How does a small helical protein grip a surface that mixes greasy patches with charges and tyrosine hydroxyls? It has to cover the hydrophobic parts without leaving polar groups buried and unpartnered. The surface here belongs to a class I SAM-dependent methyltransferase from Streptomyces, and the binder is a 71-residue, three-helix miniprotein. All structures and binding effects described here are computed, not measured.

The target: MPSTSARTGWHRPDSRTLVDFGCGTGRDLEILAKRFECIGVDLQPGMVDYAHQARPELDIRTGDMRSARLGSRMDVVTCMGNSLAYVHDNEAISQVFATFAAHARPGALLVLCSPVTPITRTEPTTATVDTPTGPATVTIRHTWNLRTQINTMLRHWMLPSGDEARDEIRRRVLFPRELERYAEGAGFEVLDMLDGTGTGLIGPTAYTVARYIRR

The starting binder: MSAEEIIKIILKAREFRVENLADHLKEIGEALKEQGATEKEALKMLLELMYNYGDDDVDFSELSEIWKAFS

Backbone model:
């Protein structure tokens, strides 16, 4: 494990407030709110509505991480669940990092979960899902566009009724050095990149840890 | 609270989300049904959650839990 003792100068002794951008249903916030005063922001009103029903004590708001301005600066800024990956173009990604900076106090910690390598395997994978009326299948393929750095998951559902559905999910992959440049451009210093268990063996996703340094 | 402690708390929240994915998917399915979501809308949400939550490691066998909300 990379030595975190080399990071002793980046902690805040009284860190109390946290904002989570792309908070979805507020599941991470359920845990985080035990230690922090939290605000969650999510673009999808349906996610926010669910969160209010399931977790009425949480402060969760509808907002777009490209432009949201809550009027306060926080000790911790998070963006979890690969939510950044739904922002595809370079200017919009810069706007998201500007939003993180606008909500960060000097010395605030940014923790960002994002895909940092693509899935380039092209062989389809099929899985079966049990339903009350019989098995449904889903077939999944991945494509990678090197020029745009968009990783597309193509899905084909076959329902027990014989109905079919097709859709796609497009995720922007930012390689580690690109993440550093976006973060630095918004006034953050990247301190580390970790996997989900806290080691430096990152990929295909990474938790980027950065400190806000006023410009 | 140190940055190391903050990072541990954040990664703990992620661990909790992943370990309890089936229960979470069931809650979402029930909420979607109550809001009038179609079967196709629910499946779309389920797949997006799986793609985003599990760092591509989510077991598809968990999908059946969300489907129970539509029985």
């Amino acid at each position: 494990m990379p030595s975190t003792s080399a990071r002793t100068g980046w902690h805040r002794p009284d860190s109390r407030t946290l904002v989570d951008f792309g908070c979805g249903t507020g599941r991470d916030l359920e845990i985080l709110a035990k230690r922090f005063e939290c605000i969650g922001v999510d673009l999808q009103p349906g996610m926010v509505d669910y969160a209010h029903q399931a977790r009425p004590e949480l402060d969760i708001r509808t907002g777009d991480m490209r432009s949201a301005r809550l009027g306060s600066r926080m000790d911790v800024v998070t963006c979890m669940g690969n939510s950044l990956a739904y922002v595809h173009d370079n200017e919009a990604i810069s706007q998201v990092f500007a939003t993180f900076a606008a909500h960060a106090r000097p010395g605030a910690l940014l923790v960002l979960c994002s895909p940092v390598t693509p899935i380039t395997r092209t062989e389809p994978t099929t899985a079966t899902v049990d339903t009350p009326t019989g098995p449904a299948t889903v077939t999944i393929r991945h494509t990678w566009n090197l020029r745009t750095q968009i990783n597309t998951m193509l899905r084909h559902w076959m329902l027990p009724s014989g109905d079919e559905a097709r859709d796609e999910i497009r995720r922007r992959v930012l390689f580690p050095r690109e993440l550093e440049r976006y973060a630095e451009g918004a006034g953050f210093e990247v301190l580390d990149m970790l996997d989900g268990t806290g080691t430096g063996l990152i990929g295909p996703t990474a938790y980027t840890v950065a400190r806000y340094i006023r410009r | 609270m140190s940055a190391e402690e903050i990072i541990k708390i954040i990664l703990k929240a992620r661990e909790f989300r992943v370990e309890n994915l089936a229960d979470h998917l069931k809650e979402i399915g029930e909420a979607l049904k109550e809001q009038g979501a179609t079967e196709k809308e629910a499946l779309k949400m389920l797949l997006e959650l799986m793609y985003n939550y599990g760092d591509d490691d989510v077991d598809f066998s968990e999908l059946s839990e969300i489907w129970k909300a539509f029985s």

Each variant mutates the baseline, meaning the best binder so far, and is compared with it.

What does A31M do on the binder's first helix? The alanine only grazes the target's Y50. The mutation is expected to enhance affinity and joins the baseline. Methionine lies against both M47 and Y50 of the target, probably filling space that a methyl group cannot reach.

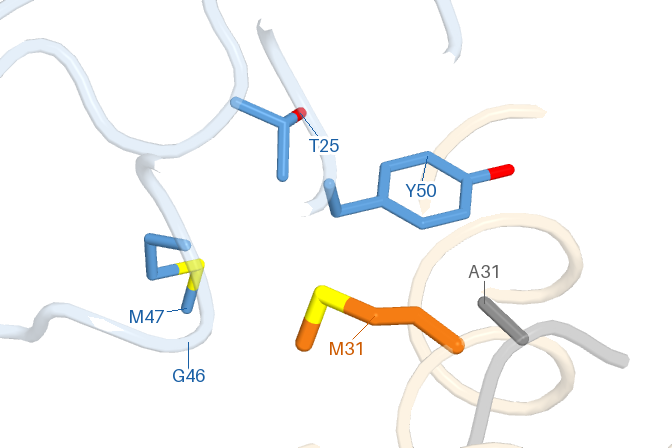
A31M near the target's M47 and Y50, with the old side chain gray, the new one orange and target residues blue. Each close-up shows one of several predicted models, with close polar atoms joined by dashes; the text follows the consensus of the predictions, so the two can differ.

What about K40I, on the second helix? The lysine rests against the target's A165. This variant is expected to help, and it becomes the baseline. Isoleucine meets the target's L159, a plausible hydrophobic match, while the binder's K44 gains a salt bridge to the target's D167.

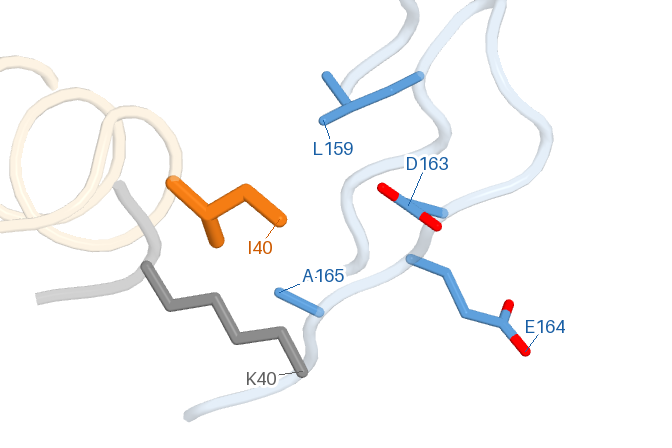
K40I with the target's L159 and A165.

How does K44Q fare? Besides that salt bridge, the lysine contacts the target's W157 and hydrogen-bonds through its backbone to the target's R155. Predicted affinity is essentially unchanged, so lysine stays. Glutamine keeps these partners and swaps the bridge for a hydrogen bond, suggesting that the charge is dispensable.

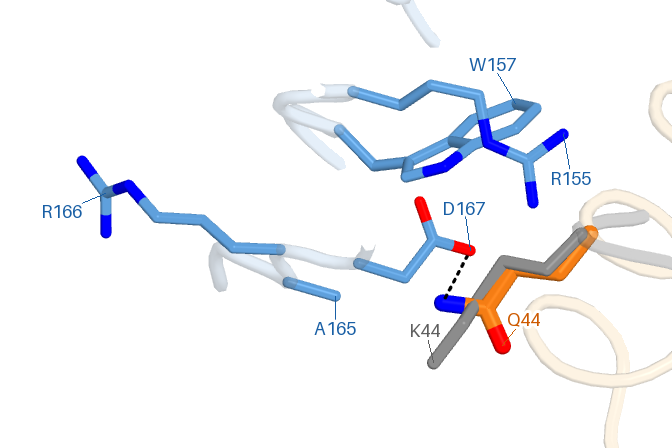
K44Q beside the target's R155, W157 and D167.

Does side-chain length matter in E27D? This first-helix glutamate lies against the target's Y50 and pairs with its R55. The mutation is expected to reduce affinity and is dropped. Aspartate still touches Y50 but loses the salt bridge, probably because it is one carbon shorter. The binder's M31 also loses the target's M47.

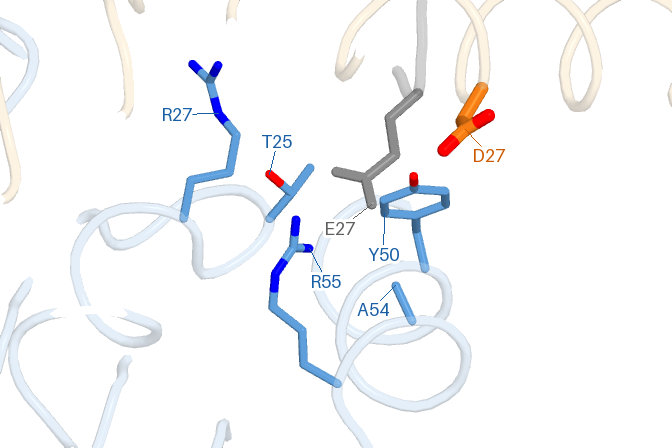
E27D with the target's Y50 and R55.

What happens when R14F and M31A come together on the first helix? The arginine contacts the target's G196 and Y207, and the methionine its M47 and Y50. The pair is expected to hurt badly, and neither is kept. Phenylalanine touches the target's M80 and Y207, while alanine gives up M47. Undoing the earlier methionine gain probably contributes, so R14F cannot take all the blame.

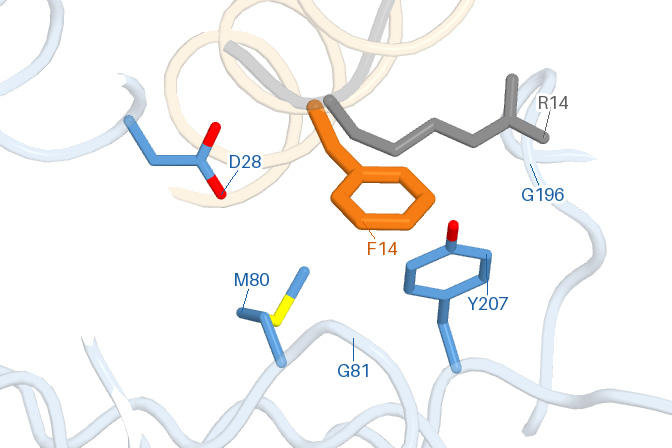
R14F among the target's M80, G196 and Y207.

What does a charge do in N52D, on the second helix? The asparagine hydrogen-bonds to the target's Y86 and R171, and through its backbone to the target's N82. No real change in affinity is predicted, and the baseline stands. Aspartate forms a salt bridge with R171, but the N82 bond and the binder's K44 salt bridge disappear, perhaps cancelling the benefit.

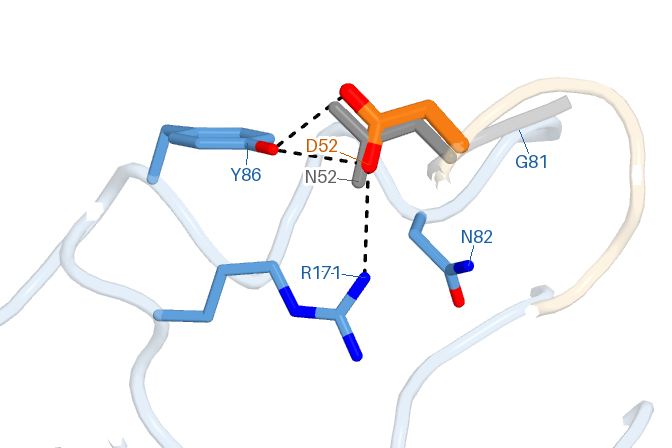
N52D with the target's N82, Y86 and R171.

And if N52D is paired with E48Q? The glutamate, one turn from that asparagine, hydrogen-bonds to the target's Y86 and touches its I169. Together they are expected to enhance affinity, and both are carried forward. Glutamine keeps the same partners, and aspartate now holds both the N82 bond and the R171 bridge. Since N52D alone made no difference, E48Q seems to matter, possibly by avoiding two neighboring negative charges.

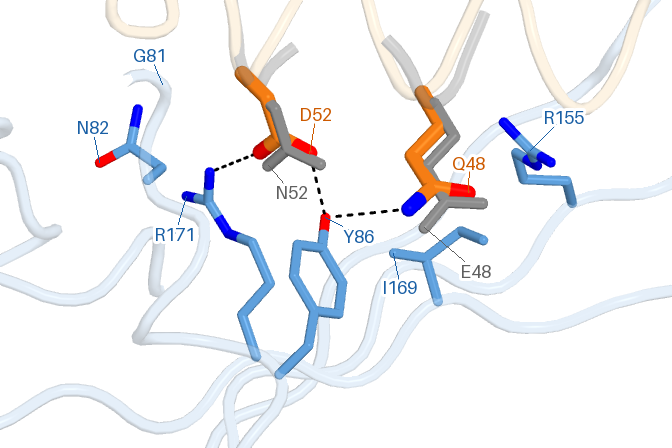
E48Q and N52D near the target's N82, Y86, I169 and R171.

What comes of combining A13V, Q35A and W67M? On the first helix, the alanine touches the target's I31 and L32, and the glutamine bonds to the backbone of its G46. The third-helix tryptophan rests on the target's T131 and P132. This trio is expected to help, making a new baseline. Valine adds contact with the target's D28, while the new alanine and methionine touch little. A snugger valine is one possible explanation, but no mutation here is tested alone.

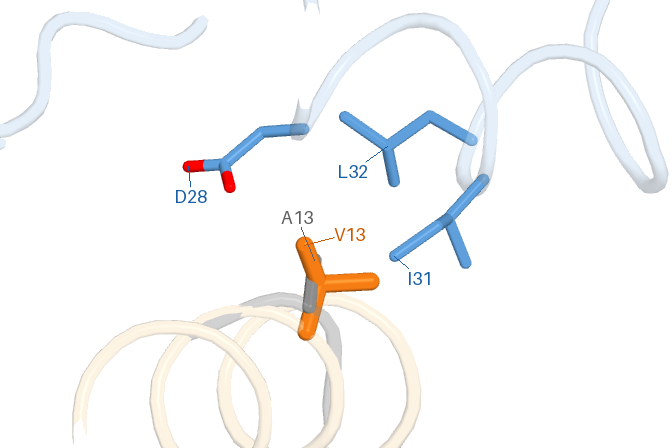
A13V against the target's D28, I31 and L32.

How do E34Y and F60V compare? The first-helix glutamate lies on the target's Y50, and the third-helix phenylalanine on its A127. Affinity is expected to hold about level, and neither is adopted. Tyrosine merely brushes the target's Q53, while valine still reaches A127, hinting that this contact needs no ring.

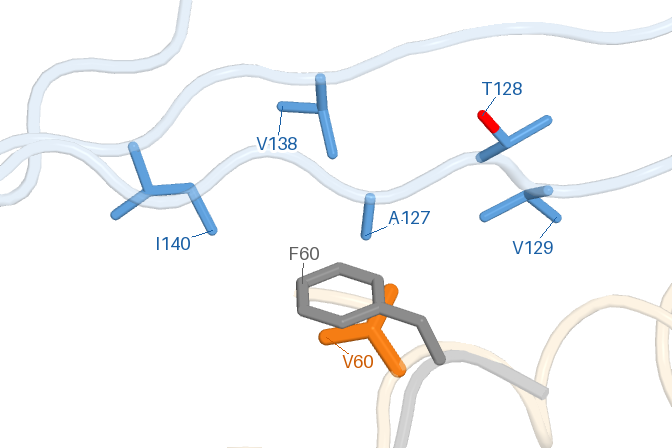
F60V near the target's A127 and V129.

What follows from K44R, D55N and S64T? The lysine contacts the target's R155 and W157. The aspartate, in a binder loop, touches the target's T205 and hydrogen-bonds to its Y207, and the third-helix serine bonds to the backbone of the target's D130. A large loss of affinity is predicted, so all three are discarded. Arginine bridges to the target's D167 and threonine keeps the serine's contacts. Asparagine, however, bonds to T205 in place of Y207, and the binder's R14 loses its own Y207 hydrogen bond. That makes D55N a suspect, though an unproven one.

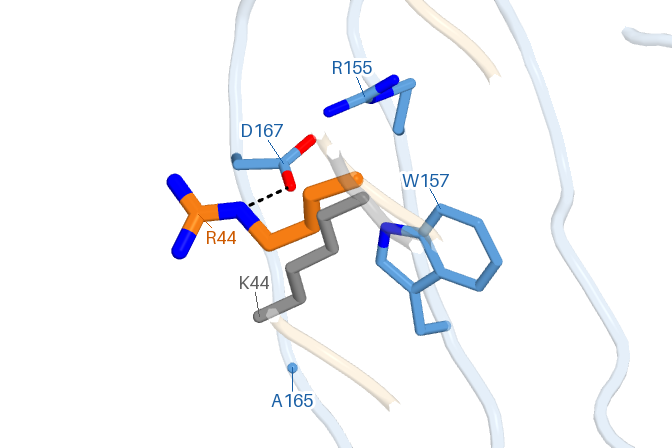
K44R with the target's R155, W157 and D167.

What is the effect of D23W with D52I? On the first helix, D23 hardly meets the target's R27, whereas D52 engages the target's N82, Y86 and R171. The variant is expected to reduce affinity sharply and is set aside. Tryptophan remains peripheral, and isoleucine touches the target's G81 and Y86 without any of the aspartate's polar bonds. Losing those is the likelier cause, although the two mutations are not separated.

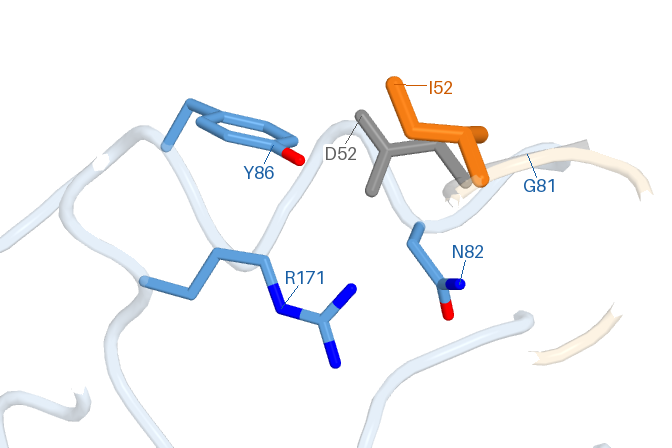
D52I among the target's G81, N82, Y86 and R171.

How do two methionines, D55M and F60M, behave? The aspartate contacts the target's T205 and Y207, and the phenylalanine its A127. They are expected to hurt severely, leaving the baseline in place. The binder's M60 adds the target's V129, but M55 finds no lasting partner, and R14 again loses its bond to Y207. Suspicion returns to position 55.

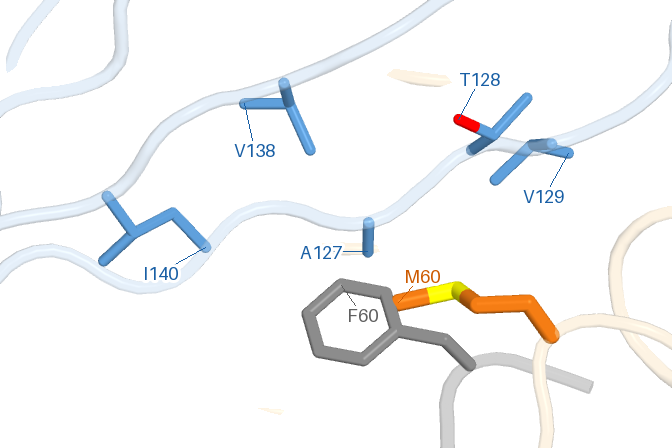
F60M beside the target's A127 and V129.

Where do R14Y, D23E and L63V lead? The arginine touches the target's G196 and hydrogen-bonds to its Y207, the aspartate skims the target's R27, and the third-helix leucine contacts the target's V129. Predicted affinity falls steeply, and none is retained. Glutamate gains a bridge to R27 and valine keeps V129. Tyrosine, like phenylalanine earlier, touches the target's M80 and Y207 without the hydrogen bond. An aromatic ring may be a poor substitute here, though neither is tried alone.

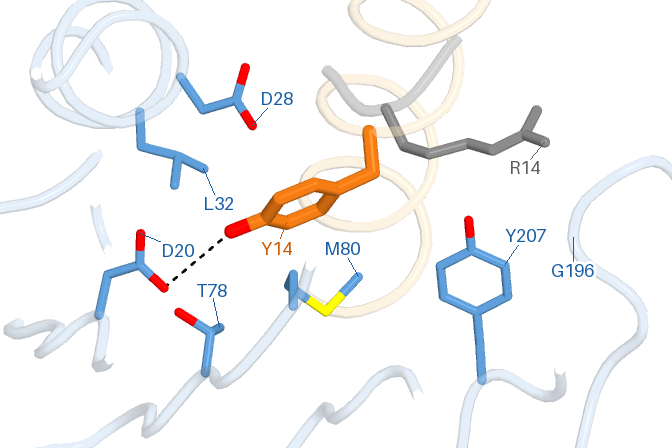
R14Y with the target's M80, G196 and Y207.

Does one carbon matter in I6V? This first-helix isoleucine sits against the target's F36, V76 and L109. The change is expected to be roughly neutral, so isoleucine remains. Valine reaches all three, which suggests that either branched side chain fits.

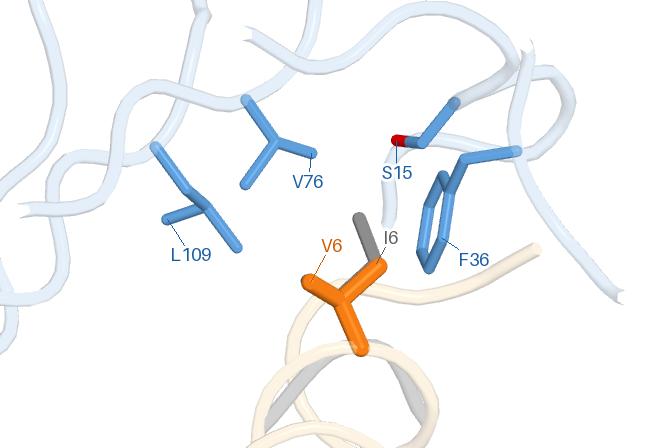
I6V against the target's F36, V76 and L109.

What does D55W do by itself? The loop aspartate touches the target's T205 and bonds to its Y207. This mutation is expected to reduce affinity greatly and is not kept. Tryptophan makes no steady contact, and the binder's R14 once more loses its Y207 bond. With all three replacements at position 55 disrupting the same bonds, the aspartate probably helps organize this polar cluster.

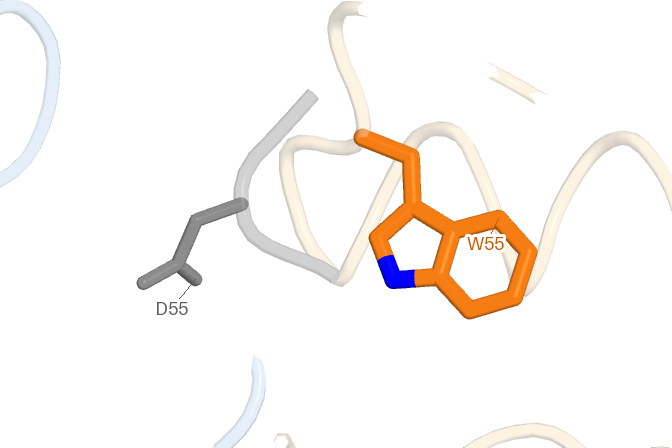
D55W, with the old binder laid onto the new pose and no target residue close enough to draw.

The best design carries A13V, A31M, Q35A, K40I, E48Q, N52D and W67M, and is predicted to bind far better than the start.

Its sequence: MSAEEIIKIILKVREFRVENLADHLKEIGEMLKEAGATEIEALKMLLQLMYDYGDDDVDFSELSEIMKAFS

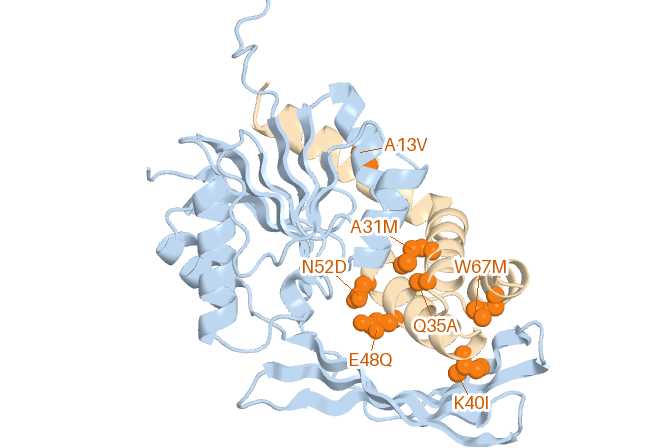
The final complex, with the target pale blue, the binder pale orange and the changed side chains as orange spheres.

What, then, does this target want? The predictions favor hydrophobic side chains along the binder's first helix, at positions 6, 7, 10 and 13. They also favor methionine at 31, against the target's M47 and Y50, and isoleucine at 40, against its L159.

Among the binder's polar positions, they favor aspartate at 55 and probably arginine at 14, both facing the target's Y207. Position 27 prefers a glutamate long enough to reach the target's R55, and glutamine at 48 with aspartate at 52 suits the target's Y86 and R171. Binder positions 6 and 44 tolerate modest changes.

The changes to avoid are shortening the binder's E27, replacing its D55 and, less certainly, putting rings at 14 or a hydrophobic residue at 52. In these models, extra nonpolar contact helps where it meets a nonpolar patch, but does not appear to pay for broken polar bonds.